Side-chain replacements in a nanobody against holo-[acyl-carrier-protein] synthase

A tyrosine near the end of a helix marked this site on holo-[acyl-carrier-protein] synthase from Verrucomicrobiota. Beyond it, two glycines led into a strand bearing a glutamate. Every structure and effect described here came from a computed prediction of the interface, not from measurement.

Target sequence: MDAISLPFKGPVLGIGVDIVSVSRIRELIERQGERFLNRVYTKAELEYCSKFKDPSERFAARFAAKEAVAKAFSTGIGEHLNWTSVGVVSGERGQPEVELDEKGKLLLYQVGGEHVAISLSHTEDSAIAFAVVVG

Starting nanobody: EVQLVESGGGLVQPGRSLTLSCAASGFTVSTAFLGWYRQAPGKQRELVAAISRVNTYIADSVKGRFTISRDNAKNSIYLQMNSLRPEDTALYYCARFRRVGGMMTVDVWGQGTQVTVSS

Numbering ran sequentially along each chain, without an antibody scheme. At the start, the binder's CDR1 lay against target Tyr109, Gly112 and Glu114. CDR2 hydrogen-bonded to that glutamate and reached the helix at target Lys105 and Leu106, while CDR3 covered target Gln110 to Gly112. From the binder's framework, Lys63 formed a salt bridge with target Glu102, and Asp60 brought a like charge close to the same residue.

1. The binder received Phe33→Gln, Arg53→Ser and Met104→Ser, one in each CDR. Phe33 had rested on target Tyr109, Gly112 and Glu114, the Arg53 backbone had bonded to Glu114, and Met104 had lain along target Gln110 to Gly112. The predicted outcome for binding, compared with the start, was a large loss. No reliable pose emerged. Exchanging two sizeable hydrophobic groups for polar ones probably cost buried surface, though the replacements could not be judged separately. The start remained the working design.

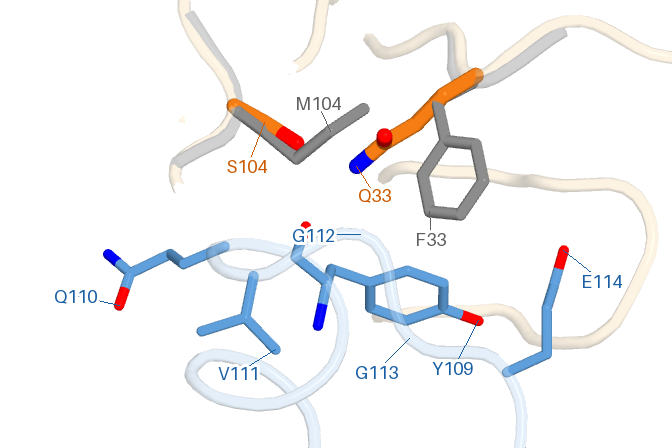
Met104→Ser and Phe33→Gln are overlaid on the earlier pose beside target Tyr109 to Glu114, with old side chains gray, new ones orange and target residues blue. Throughout, dashed lines are the polar contacts of just the one model drawn; some don't hold up in repeat predictions, and the text doesn't count them.

2. Ser52→Leu replaced a CDR2 residue that had hydrogen-bonded to target Glu114. Per the model, binding moved downward relative to the working design, and serine stayed. The variant could not be placed with confidence. Leucine offered no hydroxyl to a carboxylate, and its bulk may have crowded the loop.

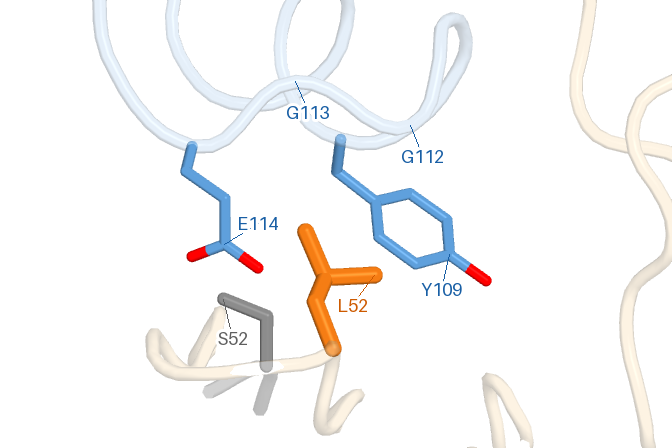
Ser52→Leu is shown near target Tyr109 and Glu114.

3. Ala50→Trp enlarged a CDR2 side chain that had only grazed target Tyr109. Against the working design, the variant ranked lower for predicted binding and was dropped. The indole packed against target Tyr109 and Gln110, but binder Phe33 lost its packing on Tyr109, as did binder Lys63 on target Glu102. The new ring apparently won its contacts by displacing better ones.

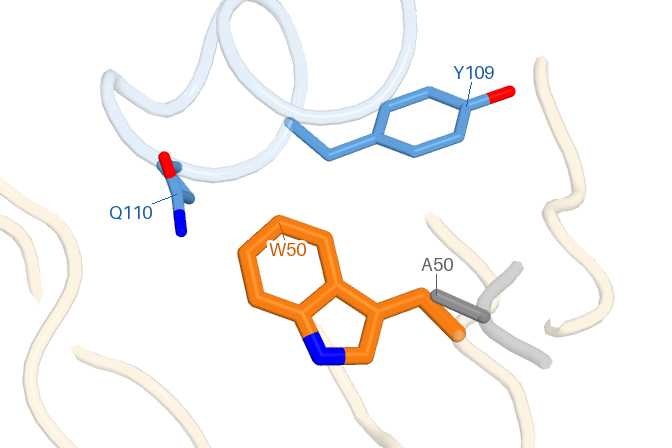
Ala50→Trp is shown with target Tyr109 and Gln110.

4. Ser52→Thr and Val54→Arg in CDR2 came with Arg99→Tyr in CDR3. Ser52 had bonded to target Glu114, Val54 had leaned on it, and Arg99 had bonded to the backbone of target Val111. Here the replacements sharply lowered predicted binding, and none was kept. With no dependable pose, the cause stayed uncertain. Two hydrogen bonds had been put at risk, and a positive charge near the glutamate evidently did not compensate.

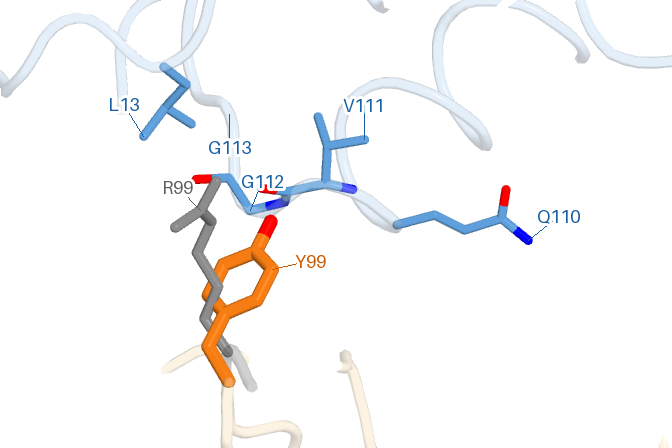
Arg99→Tyr is overlaid on the earlier pose near target Leu13 and Val111.

5. Phe33→Val in CDR1 accompanied Ala50→Arg and Thr56→Ile in CDR2. Phe33 had spanned target Tyr109, Gly112 and Glu114, Ala50 had brushed the tyrosine, and Thr56 had lacked a steady partner. The computed verdict was a large loss, leaving the working design unchanged. The model found no convincing arrangement. Valine was plausibly too short to stand in for the ring, and arginine too long for the space beside the tyrosine.

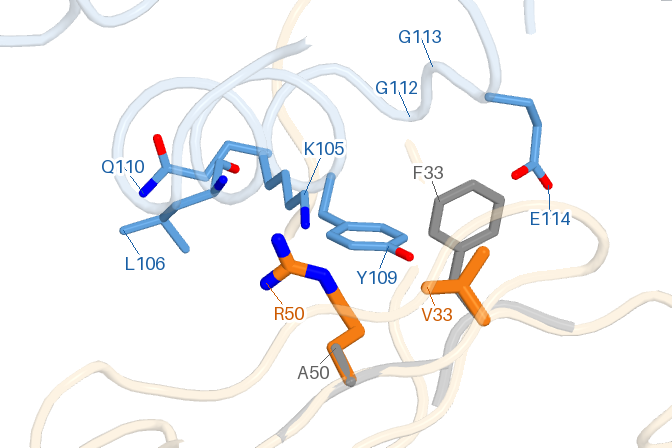
Phe33→Val and Ala50→Arg are overlaid on the earlier pose around target Tyr109, Gly112 and Glu114.

6. Ala50→Gly, Asn55→His and Thr56→Leu all fell in CDR2. Asn55 had bonded to both backbone and side chain of target Glu114, whereas Ala50 had scarcely reached target Tyr109 and Thr56 had touched nothing consistently. With the working design as the comparison, the predicted result was a heavy loss, and the set was discarded. No pose was trustworthy. Histidine may have missed the amide's bonding geometry, and glycine may have loosened the backbone.

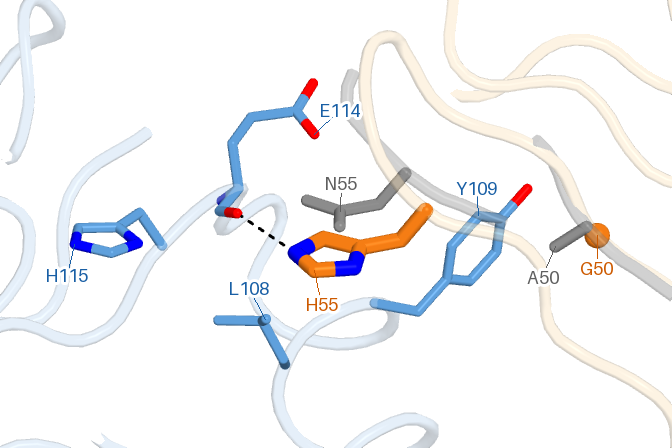
Asn55→His and Ala50→Gly appear with target Leu108, Tyr109, Glu114 and His115.

7. Val54→Thr in CDR2 was combined with Phe97→Trp and Thr105→Gln in CDR3. Only the valine had made a steady contact, against target Glu114. Modelled binding moved upward, and this variant became the working design. Thr54 hydrogen-bonded to the glutamate's backbone and side chain, and Trp97 both packed and bonded with target Tyr109. Binder Tyr57 and Ile58 engaged target Glu102, and binder Asp60 no longer sat close to that charge. In exchange, binder Asn55 and Met104 each gave up a hydrogen bond. Threonine seemed well suited, adding a hydroxyl to a valine-like shape, but its share of the gain was not isolated.

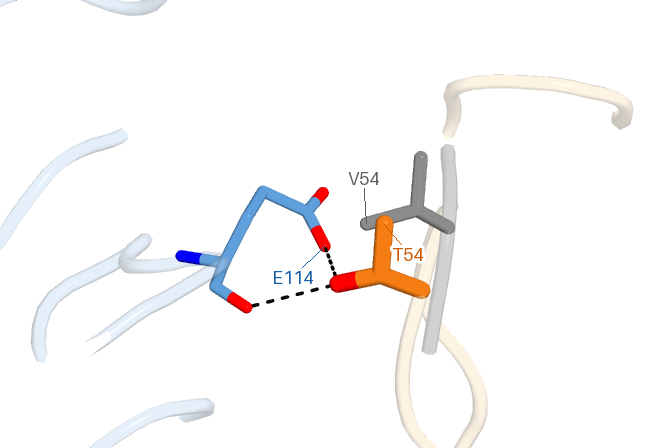
Val54→Thr is shown beside target Glu114.

8. Leu34→Pro in CDR1 was paired with Ser52→Phe in CDR2. The Leu34 backbone had hydrogen-bonded to target Tyr109, and Ser52 to target Glu114. Set against the new working design, the pair ranked far lower for predicted binding and was rejected. The complex had no well-defined pose. Either replacement could have been responsible, since proline removed a backbone NH and phenylalanine, like leucine earlier, put bulk in place of a small hydroxyl.

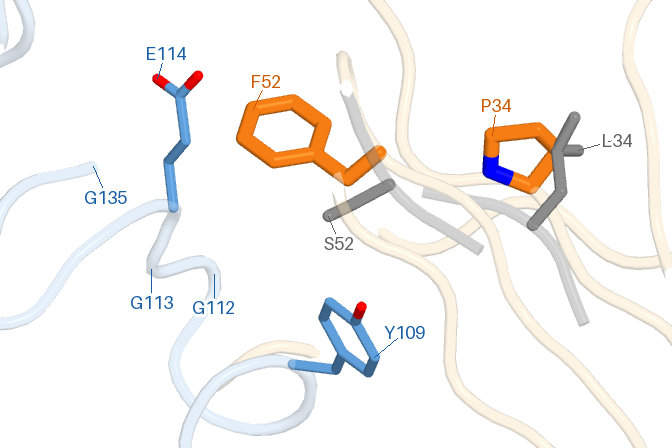
Ser52→Phe and Leu34→Pro appear near target Tyr109, Glu114 and Gly135.

9. This step made Phe33→Glu, Ile51→Phe and Thr56→Ala. Phe33 had covered target Tyr109, Gly112 and Glu114; in CDR2, Ile51 had skimmed the tyrosine, and Thr56 had lightly met target Glu102 and Lys105. Together they greatly reduced expected binding, so the working design stood. New contacts could not be assigned reliably. A carboxylate at position 33 would probably have sacrificed aromatic packing and repelled target Glu114.

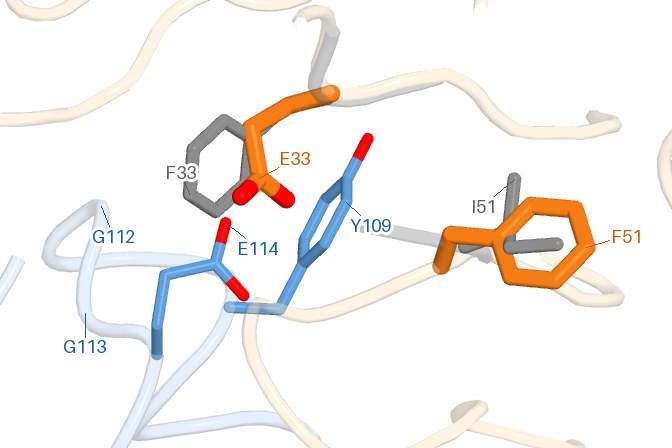
Phe33→Glu and Ile51→Phe are overlaid on the earlier pose by target Tyr109 and Glu114.

10. Trp97→Tyr and Met104→Thr altered CDR3, where Trp97 had packed and bonded with target Tyr109 and Met104 had covered target Gln110 to Gly112. The model's verdict was a large loss, and neither was retained. Tyr97 kept the packing without the bond, while Thr104 touched only target Val111, bonding to its backbone. Binder Leu47 and Arg99 gained packing on target Tyr109 and Leu13, respectively, but binder Leu34 and Ile58 lost their backbone bonds. A short, branched threonine may have covered the helix end less well than flexible methionine.

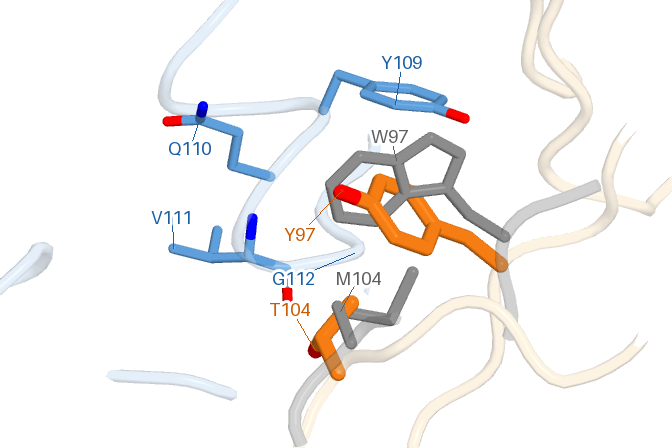
Met104→Thr and Trp97→Tyr are shown with target Tyr109 to Gly112.

11. Phe33→Leu came with Thr54→Gln and Thr56→Ile. Phe33 had lain across target Tyr109, Gly112 and Glu114, Thr54 had hydrogen-bonded to that glutamate, and Thr56 had just reached target Glu102 and Lys105. Relative to the working design, the predicted outcome was a steep loss, and the variant was set aside. It gave no credible pose. Leucine lacked the flat ring face, and glutamine perhaps held its polar group too far out to reproduce the threonine's bonds.

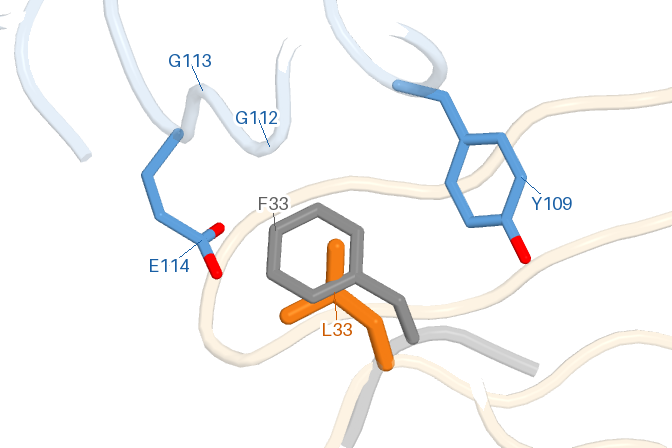
Phe33→Leu is shown with target Tyr109, Gly112, Gly113 and Glu114.

12. Trp97→Lys and Val106→Pro both lay in CDR3. The tryptophan had given target Tyr109 packing and a hydrogen bond, while binder Val106 had made no lasting contact. In the model, binding rose above that of the working design, and both were carried forward. Lys97 lay against the tyrosine without bonding, and Pro106 still had no steady partner. Binder Met103 regained packing on target Gln110, and binder Met104 recovered its backbone bond there. The pair may therefore have acted through loop shape, with proline possibly stiffening CDR3.

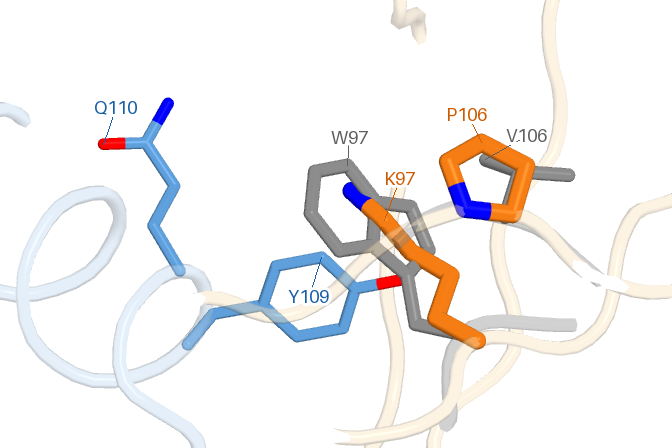
Trp97→Lys and Val106→Pro appear with target Tyr109 and Gln110.

13. Phe33→Leu and Tyr57→Asn exchanged two aromatics. The first had sat on target Tyr109, Gly112 and Glu114, and the second, in CDR2, on target Glu102 and Leu106. Benchmarked against the working design, the variant ranked far lower for predicted binding and went no further. Its placement was unresolved. Both replacements probably thinned the packing, although neither was tested alone.

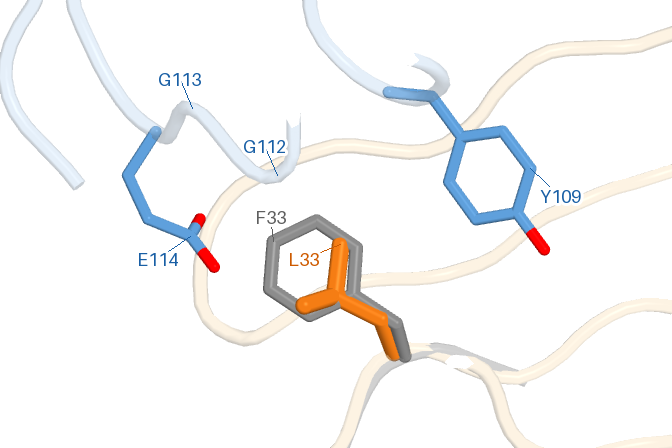
Phe33→Leu appears beside target Tyr109 and Gly112 to Glu114.

14. Tyr57→His and Ile58→Ala in CDR2 were joined by Arg99→Ala in CDR3. Tyr57 had rested on target Glu102 and Leu106, Ile58 had grazed that glutamate, and Arg99 had touched target Leu13 and bonded to the target's Val111 backbone. Here the replacements lowered predicted binding and were not adopted. His57 kept the packing and added hydrogen bonds to target Glu102, as the Ala58 backbone also bonded to it, but Ala99 made no steady contact. Losing the arginine's long reach may have outweighed the new bonds.

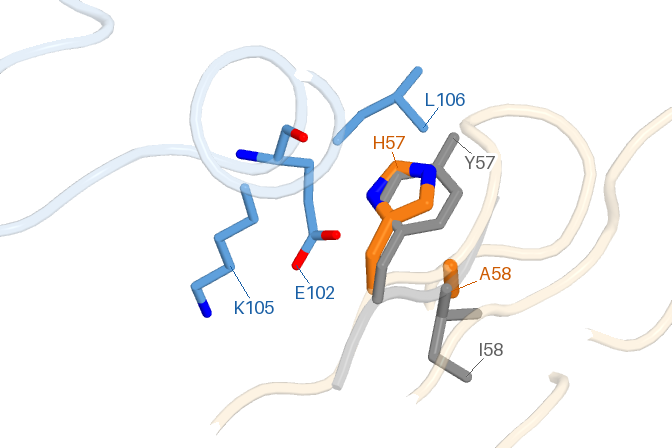
Tyr57→His and Ile58→Ala are shown with target Glu102, Lys105 and Leu106.

15. Lys97→Ala shortened the CDR3 side chain that had lain against target Tyr109. The computed verdict was a gain, and the variant became the working design. Ala97 hardly reached the tyrosine, so the contacts did not explain the result. Alanine may have avoided the cost of confining a flexible, charged lysine at the interface.

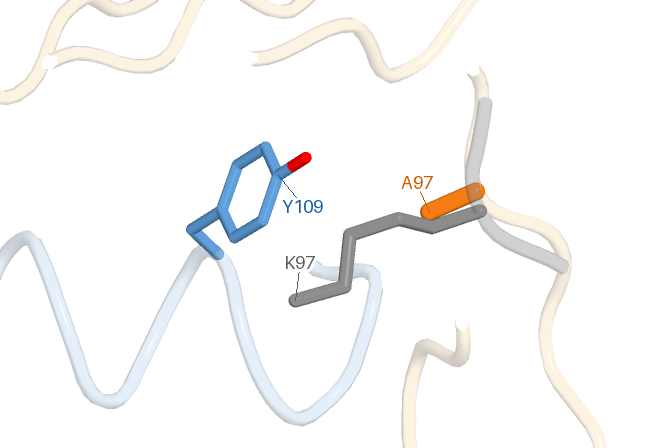
Lys97→Ala is shown beside target Tyr109.

16. Ser52→Asn and Arg53→Gly in CDR2 came with Met104→Asp in CDR3. Ser52 and the Arg53 backbone had bonded to target Glu114, while Met104 had packed against target Gln110 and Gly112 and bonded to the Gln110 backbone. The predicted outcome against the working design was a large loss, and all three were discarded. No secure pose was found. The CDR2 replacements may have disturbed the bonding around the glutamate, and aspartate put charge where a nonpolar chain had fitted.

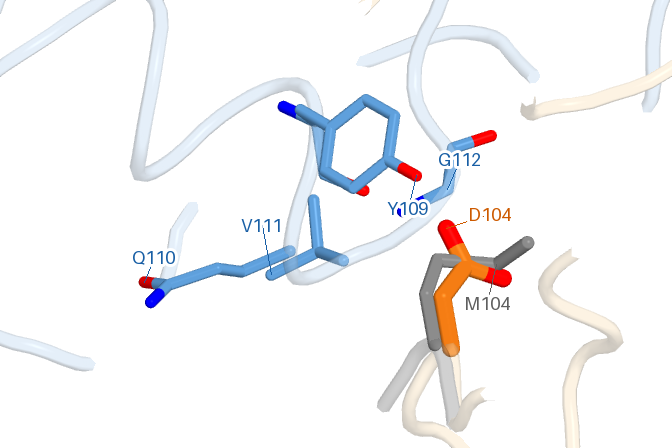
Met104→Asp is overlaid on the earlier pose near target Tyr109 to Gly112.

The best design came from step 15 and ranked far above the start for predicted binding, with a confidently modelled interface. Its net replacements were Val54→Thr, Phe97→Ala, Thr105→Gln and Val106→Pro.

Final nanobody: EVQLVESGGGLVQPGRSLTLSCAASGFTVSTAFLGWYRQAPGKQRELVAAISRTNTYIADSVKGRFTISRDNAKNSIYLQMNSLRPEDTALYYCARARRVGGMMQPDVWGQGTQVTVSS

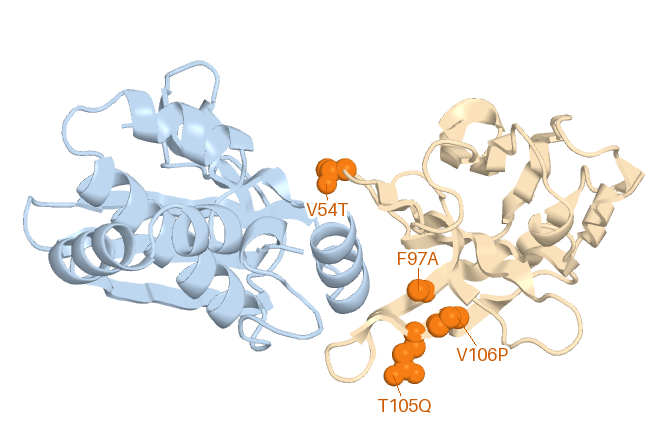
The whole final complex is shown with the target pale blue, the binder pale orange and side chains that differ from the start as orange spheres.

Overall, the predictions favored a binder that surrounded target Glu114 with compact hydrogen-bonding residues: Ser52, Thr54 and Asn55, helped by the Arg53 backbone. Around target Tyr109 they favored the flat ring of binder Phe33, with small alanines at positions 50 and 97. The target's helix end, Gln110 to Gly112, was best met by the binder's long Arg99, Met103 and Met104, while binder Tyr57 covered target Glu102 and Leu106.

The clearest preferences came from single replacements in the binder: serine over leucine at 52, alanine over tryptophan at 50, and alanine over lysine at 97. Every variant lacking Phe33 or Met104 also fell far in predicted binding, though always alongside other replacements. The predictions thus favored keeping that hydrophobic cover, and avoiding acidic groups at those two positions or added bulk at 50 and 52.